# Editing a nanobody against the y4rA recombinase

Target, the Tyr recombinase domain of the putative integrase/recombinase y4rA from Sinorhizobium fredii: SIPRAIGRDDVSRLLSSIDRDTPIGCRDYAMILALARLGLRSSEVVTLELDDIDWVAGRIRVRGKHGRNELPLPADVGEAIADYLWRARPRNASRRVFLRDKAPIRGFVGPSGLGSIVRRSLKRTGIDSPTKGTHQFRHGLASEMLRGGASLGEIGEVLGHRHVQTTAIYAKVDLDALRTLAL

Starting nanobody, numbered sequentially along the chain: QVQLVESGGGSVQAGGSLRLSCAASGRTSSIKSMAWFRQAPGKERENVAVIYSASGRPYYAESVKGRFTISRDNAKNTVYLQMNSLKPEDTAVYYCAASSVLLLPFRPPESYDYWGQGTQVTVSS

This is the structural model for those sequences.
Amino acid sequence: SIPRAIGRDDVSRLLSSIDRDTPIGCRDYAMILALARLGLRSSEVVTLELDDIDWVAGRIRVRGKHGRNELPLPADVGEAIADYLWRARPRNASRRVFLRDKAPIRGFVGPSGLGSIVRRSLKRTGIDSPTKGTHQFRHGLASEMLRGGASLGEIGEVLGHRHVQTTAIYAKVDLDALRTLAL
Amino acid sequence: QVQLVESGGGSVQAGGSLRLSCAASGRTSSIKSMAWFRQAPGKERENVAVIYSASGRPYYAESVKGRFTISRDNAKNTVYLQMNSLKPEDTAVYYCAASSVLLLPFRPPESYDYWGQGTQVTVSS
Repeated sequence: SIPRAIGRDDVSRLLSSIDRDTPIGCRDYAMILALARLGLRSSEVVTLELDDIDWVAGRIRVRGKHGRNELPLPADVGEAIADYLWRARPRNASRRVFLRDKAPIRGFVGPSGLGSIVRRSLKRTGIDSPTKGTHQFRHGLASEMLRGGASLGEIGEVLGHRHVQTTAIYAKVDLDALRTLAL
Repeated sequence: QVQLVESGGGSVQAGGSLRLSCAASGRTSSIKSMAWFRQAPGKERENVAVIYSASGRPYYAESVKGRFTISRDNAKNTVYLQMNSLKPEDTAVYYCAASSVLLLPFRPPESYDYWGQGTQVTVSS
């Protein structure tokens, strides 16, 4: 069967639909952008901690089933996180980057919270995506990497399947690859 | 390795407008954010507005929100500060600054790597 991946135009439309001037929109934009640009699992996004971001080096550490992976931090993802930290993130004892919007204010209990955010955002925008879960973003990233000439081995490395790789593969999927070609 | 040159300063009456430009040259691809600062006589240099290079998202000091607009033209490697509804309190030397590291908005001057020479803005009542 055909792989179930969200299309790049739908990703662009989804991201563009988020009202970044609200605290919740600011957070949601950063979380969804991380899913789309880095291919992170929902669990990796919700467990991200403030100390996992090396702003000077432009790198980000994520916790996966094979330990911690260190990835380049694309400028657009970094800017979205910085915007959330500055504009919207409440002062809080938790070291989690992303916090719930309802009391008690703390990190998400698990990945289902991000799944709910994605589903609501898709419904709000009217996007008829292949699935409603967050895995479709990983499949979408893999599809864009393949279209850009990446090998299956390179795609596996980016998505955390086996080996750590250089930052060169992320250059194949940058902000331009997420921009709409709707013209 | 990055040079910044401001222009567009001058004298204007209160309520008037000015547009400042900051042209960047050299290794401009390394720039992650740009900012406008100002320094009035006898006061410390203060951050007025910030713009991120990738997104173009702007941030403003409370004292200028709604009156000033920061923008960029990537083709010209130029950042602008449109200043409307100017007040005598806006009188200052305005400086363009750039950082090669992604900064949270409104970091102090010491966080910025590159600076322009400054351009005088004078608002008379």

Every structure and outcome here was computed, and none was measured in a laboratory.

## 1. Ser53→Asn + Pro105→Gly

Ser53→Asn + Pro105→Gly versus the parent sequence, initially the starting nanobody: predicted binding was much weaker. Ser53 in CDR2 had only grazed target Glu79, while Pro105 in CDR3 had rested against target Trp86. The candidate found no reliable pose. Glycine may have cost both ring packing and loop rigidity, although Asn53 could also have contributed.

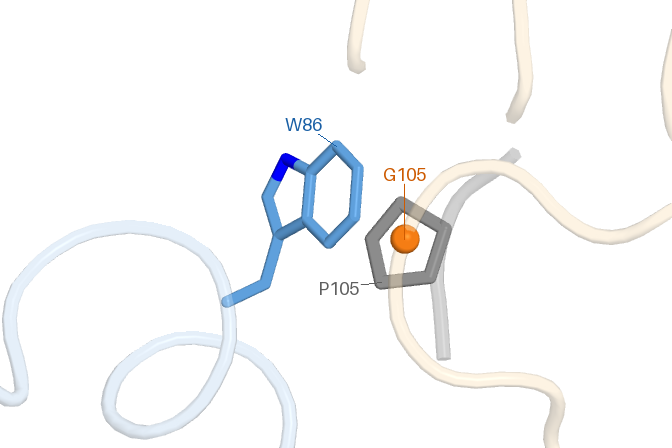
Pro105→Gly near target Trp86, overlaid on the parent's pose, with the old side chain gray, the new orange and target residues blue. These views use one predicted model apiece and draw its polar contacts as dashes; only those that persist from model to model count as bonds in the text.

## 2. Tyr52→Phe + Leu102→Phe

Bearing Tyr52→Phe + Leu102→Phe, the binder was predicted to bind about as strongly as before. In CDR2, Phe52 lay against target Glu79 and Ala82 as tyrosine had, suggesting that the hydroxyl was dispensable. In CDR3, Phe102 preserved leucine's contacts with target Trp55, Gly78 and Glu79. Binder Ser53 gained a backbone hydrogen bond to Glu79, but binder Leu104 lost touch with target Leu85. Neither edit was kept.

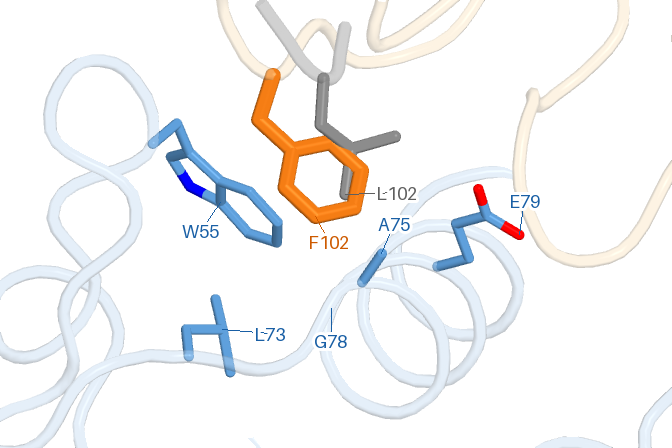
Leu102→Phe beside target Trp55, Gly78 and Glu79.

## 3. Ala54→Ser + Leu104→Ile

Binding after Ala54→Ser + Leu104→Ile was predicted to be weaker. Ala54 in CDR2 had touched target Ala75 and hydrogen-bonded through its backbone to Glu79. Leu104 in CDR3 had covered target Ala82 and Leu85. The new pose was uncertain, but added polarity at 54 or altered branching at 104 may have fitted these nonpolar contacts poorly.

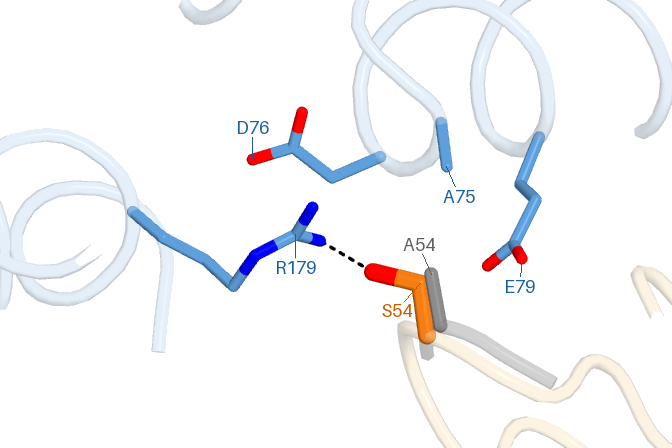
Ala54→Ser near target Ala75, Asp76 and Glu79.

## 4. Tyr52→Ser + Leu102→Ile

Tyr52→Ser + Leu102→Ile versus the parent sequence: computed binding was far weaker, and no convincing complex formed. Serine removed the ring that had covered target Glu79 and Ala82, and isoleucine reshaped the side chain facing target Trp55. Losing the ring was the more drastic change, but the effects were not separated.

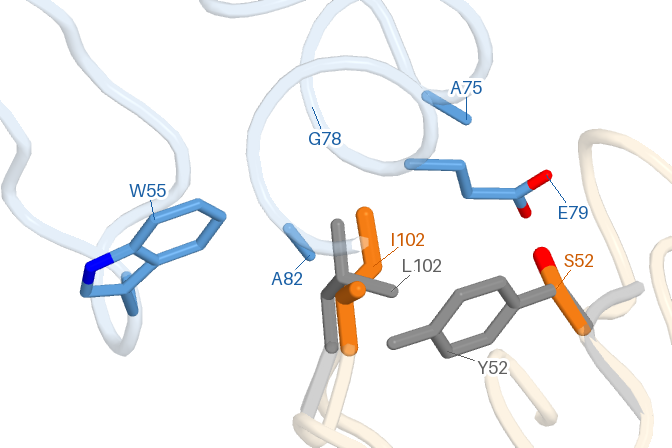
Leu102→Ile + Tyr52→Ser overlaid on the parent's pose, near target Trp55, Glu79 and Ala82.

## 5. Ala54→Asn + Leu104→Ala

Bearing Ala54→Asn + Leu104→Ala, the binder was expected to bind much less strongly. It could not be placed with confidence. Asparagine brought a polar amide to the position beside target Ala75, while alanine was probably too short to replace leucine against target Ala82 and Leu85.

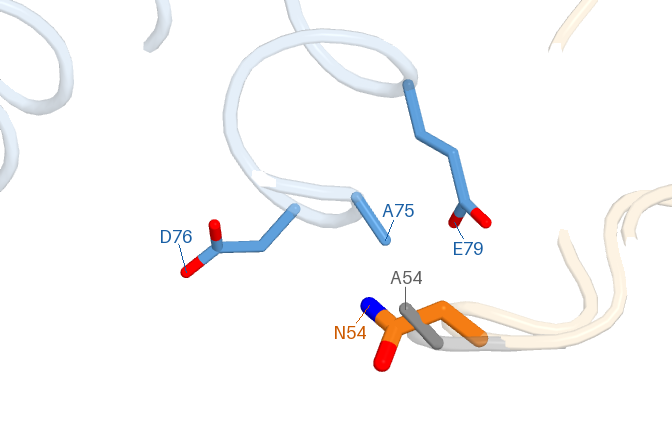
Ala54→Asn near target Ala75, Asp76 and Glu79.

## 6. Leu102→Met + Phe106→Arg

Modelled binding after Leu102→Met + Phe106→Arg was far weaker, with no dependable pose. Methionine kept the position facing target Trp55 hydrophobic, though more flexible. Arginine replaced a CDR3 ring that had packed against target Trp86, and this exchange of aromatic surface for charge was plausibly the costlier edit.

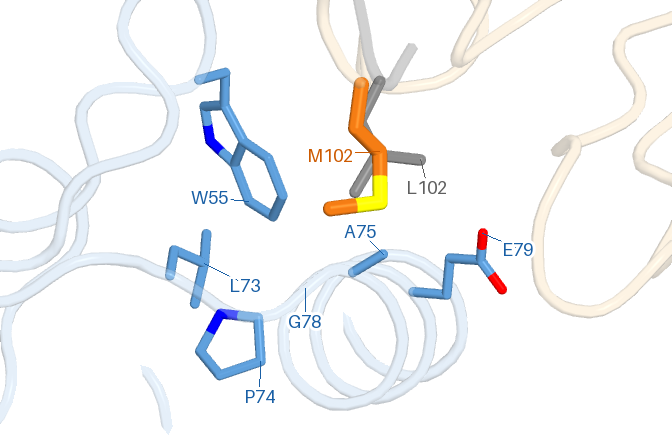
Leu102→Met beside target Trp55, Gly78 and Glu79.

## 7. Ser55→Leu + Arg57→Ser

Ser55→Leu + Arg57→Ser versus the parent sequence: predicted binding fell sharply. In CDR2, Ser55 had hydrogen-bonded to target Glu79 through both backbone and side chain. Arg57 had formed salt bridges with target Asp21 and Asp83 and a hydrogen bond to the Arg20 backbone, despite the nearby positive charges of target Arg20 and Arg87. Removing the hydroxyl and the charge together probably dismantled this network, and no clear pose remained.

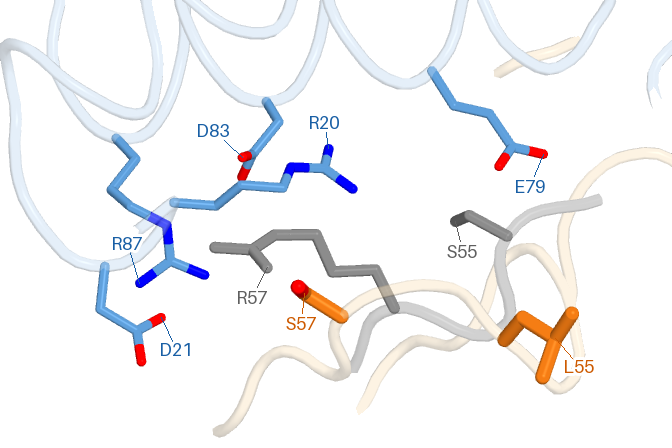
Arg57→Ser + Ser55→Leu overlaid on the parent's pose, near target Asp21, Glu79 and Asp83.

## 8. Tyr52→His + Arg57→Thr

Bearing Tyr52→His + Arg57→Thr, the binder was predicted to bind far less strongly. Its placement was unresolved. Histidine offered target Glu79 and Ala82 a smaller, more polar ring, and threonine had neither the reach nor the charge to bridge the target's two aspartates.

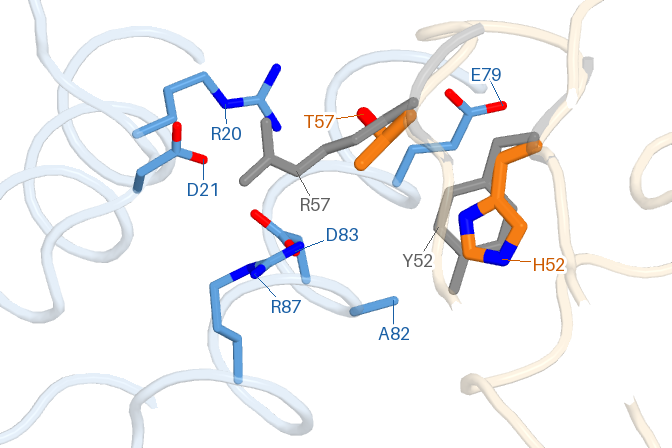
Arg57→Thr + Tyr52→His overlaid on the parent's pose, near target Asp21, Glu79, Ala82 and Asp83.

## 9. Arg57→Asp + Pro105→Tyr

Binding after Arg57→Asp + Pro105→Tyr was computed to be much weaker, without a credible pose. Aspartate would be expected to repel target Asp21 and Asp83, whatever attraction the neighboring arginines offered. Tyrosine also replaced the compact proline against target Trp86 with a bulky side chain.

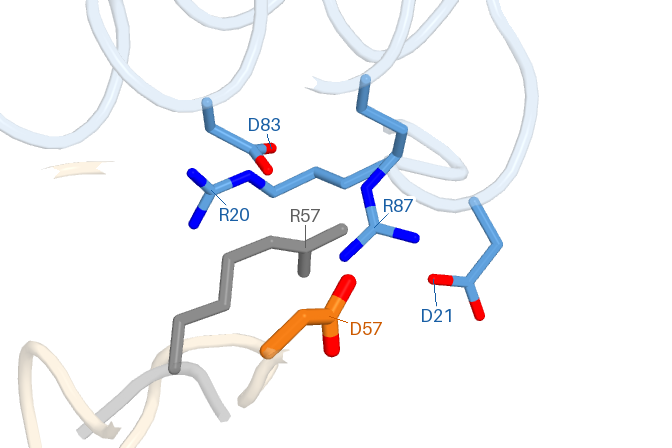
Arg57→Asp overlaid on the parent's pose, near target Arg20, Asp21, Asp83 and Arg87.

## 10. Ser53→Ala + Phe106→Pro

Ser53→Ala + Phe106→Pro versus the parent sequence: expected binding was far weaker, and the complex was poorly defined. Ser53 had made little contact, so suspicion fell mainly on Pro106, which removed the aromatic partner of target Trp86 and may have distorted CDR3.

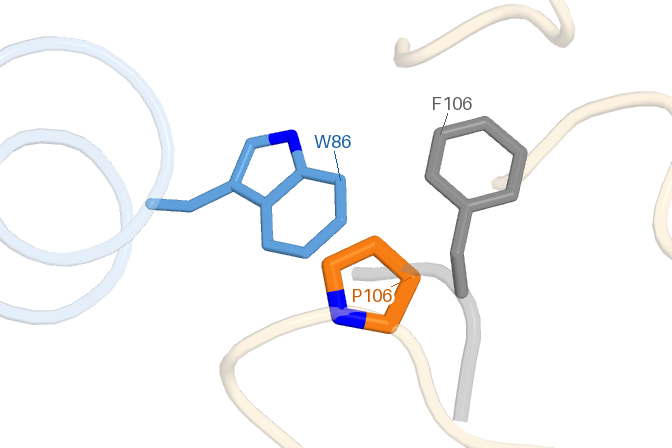
Phe106→Pro overlaid on the parent's pose, beside target Trp86.

## 11. Ser53→Pro + Ser55→Thr

Bearing Ser53→Pro + Ser55→Thr, the binder was predicted to bind much more weakly. No trustworthy pose emerged. Threonine retained a hydroxyl, but its extra methyl group or proline's backbone restriction could have disturbed the turn that hydrogen-bonded to target Glu79. The parent sequence was still the starting nanobody.

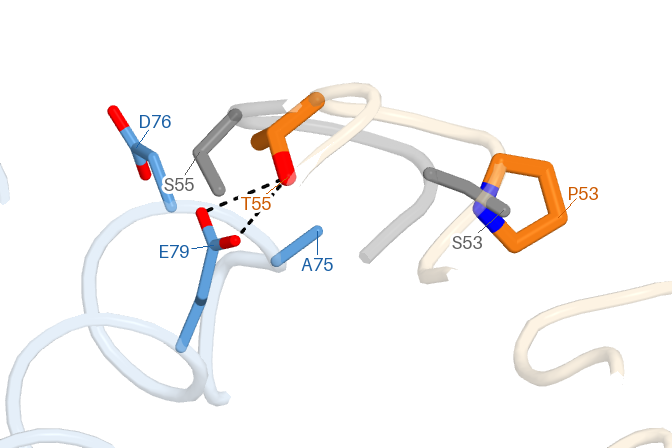
Ser55→Thr + Ser53→Pro near target Ala75, Asp76 and Glu79.

## 12. Ser53→Arg + Ala54→Val

Binding after Ser53→Arg + Ala54→Val was predicted to be much stronger. Arg53 made a backbone hydrogen bond to target Glu79, which serine had scarcely touched. Val54 kept alanine's backbone bond and its contact with target Ala75, and extended its packing to Asp76 and Glu79. Binder Tyr59 stopped packing against target Asp83.

Valine probably filled the space against the helix better. Arginine may have complemented the acidic surroundings, although it formed no salt bridge. Neither edit could be credited alone, and both entered the parent sequence.

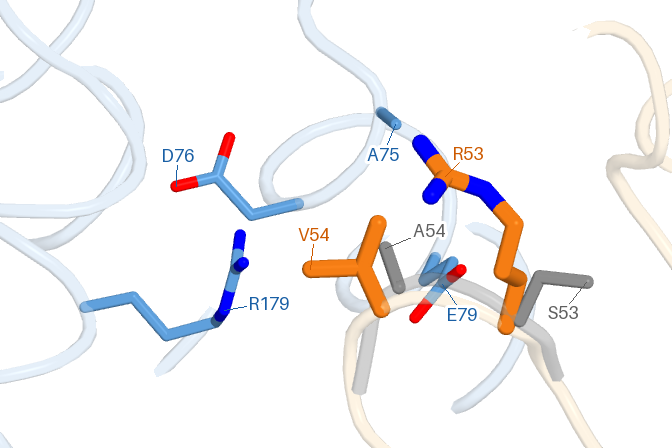
Ala54→Val + Ser53→Arg beside target Ala75, Asp76 and Glu79.

## 13. Tyr52→Phe + Ser99→Ile

Tyr52→Phe + Ser99→Ile versus the new parent sequence: predicted binding was stronger. Phe52 retained the packing on target Glu79 and Ala82, and CDR3 position 99 made no lasting target contact before or after. Binder Pro58 gained a backbone hydrogen bond to target Arg87. Binder Arg57 regained its bond to the Arg20 backbone but stopped packing on Asp83, and binder Arg53 lost its bond to Glu79.

These mixed shifts did not clearly explain the gain, though Ile99 may have supported the loop internally. Both edits were carried forward.

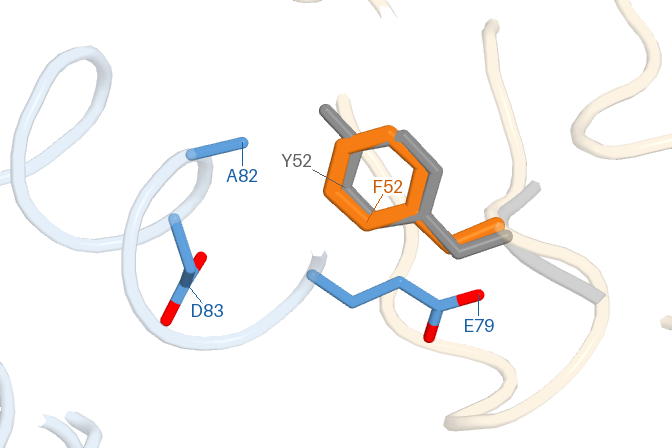
Tyr52→Phe beside target Glu79, Ala82 and Asp83.

## 14. Val54→Asn + Leu102→Phe

Bearing Val54→Asn + Leu102→Phe, the binder was computed to bind far less strongly. Asn54 kept its contacts with target Glu79 but lost valine's packing on Asp76. Phe102 touched target Trp55 and Val56, giving up Gly78 and Glu79, while binder Arg57 packed on Asp83 again. Phe102 had been tolerated in candidate 2, which pointed toward Asn54, although the background differed. Both edits were discarded.

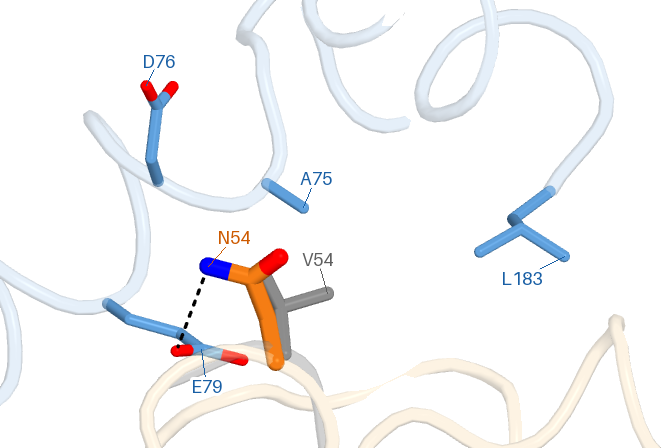
Val54→Asn near target Ala75, Asp76 and Glu79.

## 15. Ser100→Thr + Arg107→Pro

Modelled binding after Ser100→Thr + Arg107→Pro was stronger. Neither CDR3 position touched the target consistently in either form, so contacts offered no explanation. Branched threonine and rigid proline may have steadied the loop in its bound shape. Both joined the parent sequence.

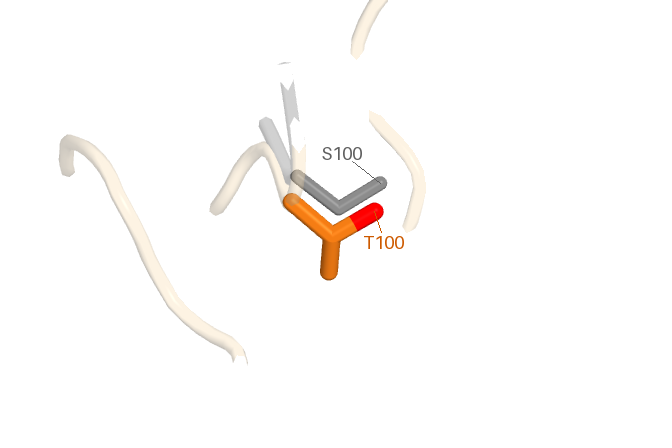
Ser100→Thr, with no target residue close enough to be drawn.

## 16. Phe52→Tyr + Leu103→Pro

Phe52→Tyr + Leu103→Pro versus the parent sequence: predicted binding was far weaker, and the pose became uncertain. Tyr52 had packed against target Glu79 and Ala82 in earlier designs, making Pro103 the likelier cause. Leu103 had only brushed target Trp55, Val56 and Ala82, but proline could have bent CDR3 between the contacting Leu102 and Leu104. Neither edit was retained.

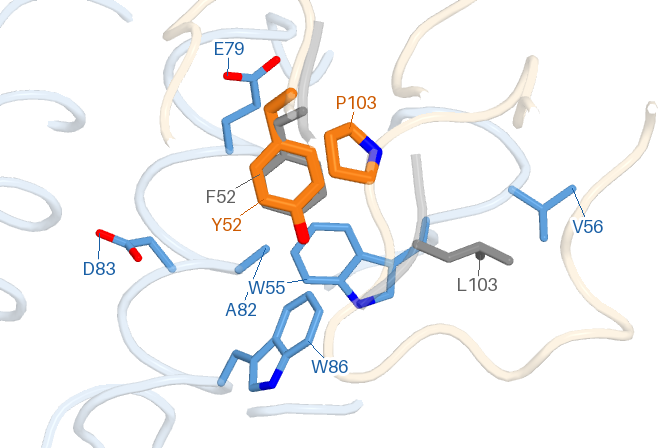
Phe52→Tyr + Leu103→Pro near target Trp55, Val56, Glu79 and Ala82.

## The resulting design

Candidate 15 was best overall, with a confidently modelled interface and much stronger predicted binding than the start. It carried Tyr52→Phe + Ser53→Arg + Ala54→Val + Ser99→Ile + Ser100→Thr + Arg107→Pro.

Its sequence: QVQLVESGGGSVQAGGSLRLSCAASGRTSSIKSMAWFRQAPGKERENVAVIFRVSGRPYYAESVKGRFTISRDNAKNTVYLQMNSLKPEDTAVYYCAAITVLLLPFPPPESYDYWGQGTQVTVSS

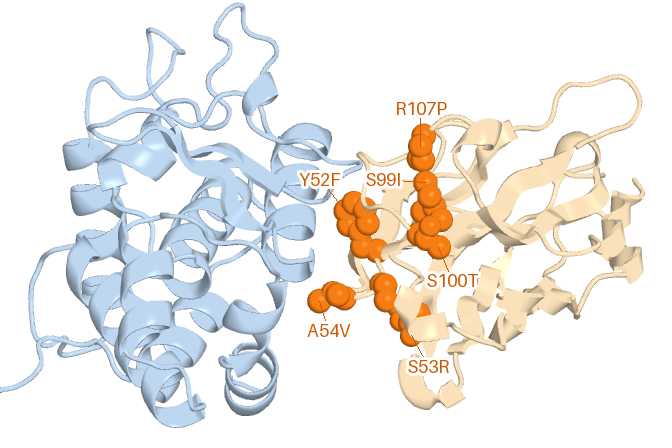
The whole final complex, with the target pale blue, the binder pale orange and side chains that differ from the start as orange spheres.

## What the predictions favored

The predictions favored a binder that gripped the target's helical stretch from Asp76 to Arg87 with two loops. In CDR2, this meant a phenyl ring at 52 over Ala82 and a compact nonpolar side chain at 54, with Val54 alongside Arg53 faring best. The backbones of 53 to 55 and the Ser55 hydroxyl bonded to target Glu79. Arg57 supplied a long, positive side chain for target Asp21 and Asp83, while Tyr59 hydrogen-bonded to Asp83 and packed on Trp86 and Arg87.

In CDR3, the favored contacts were hydrophobic: Leu102 against target Trp55, Leu104 against Ala82 and Leu85, and Pro105 and Phe106 against Trp86. Branched or rigid residues at the noncontacting positions 99, 100 and 107 accompanied further predicted gains.

Because edits came in pairs, the cautions rested on inference. The predictions argued against losing Arg57 or Ser55, placing small or strongly polar residues at 52 or polar ones at 54, altering 104 to 106, and introducing proline at 53 or 103.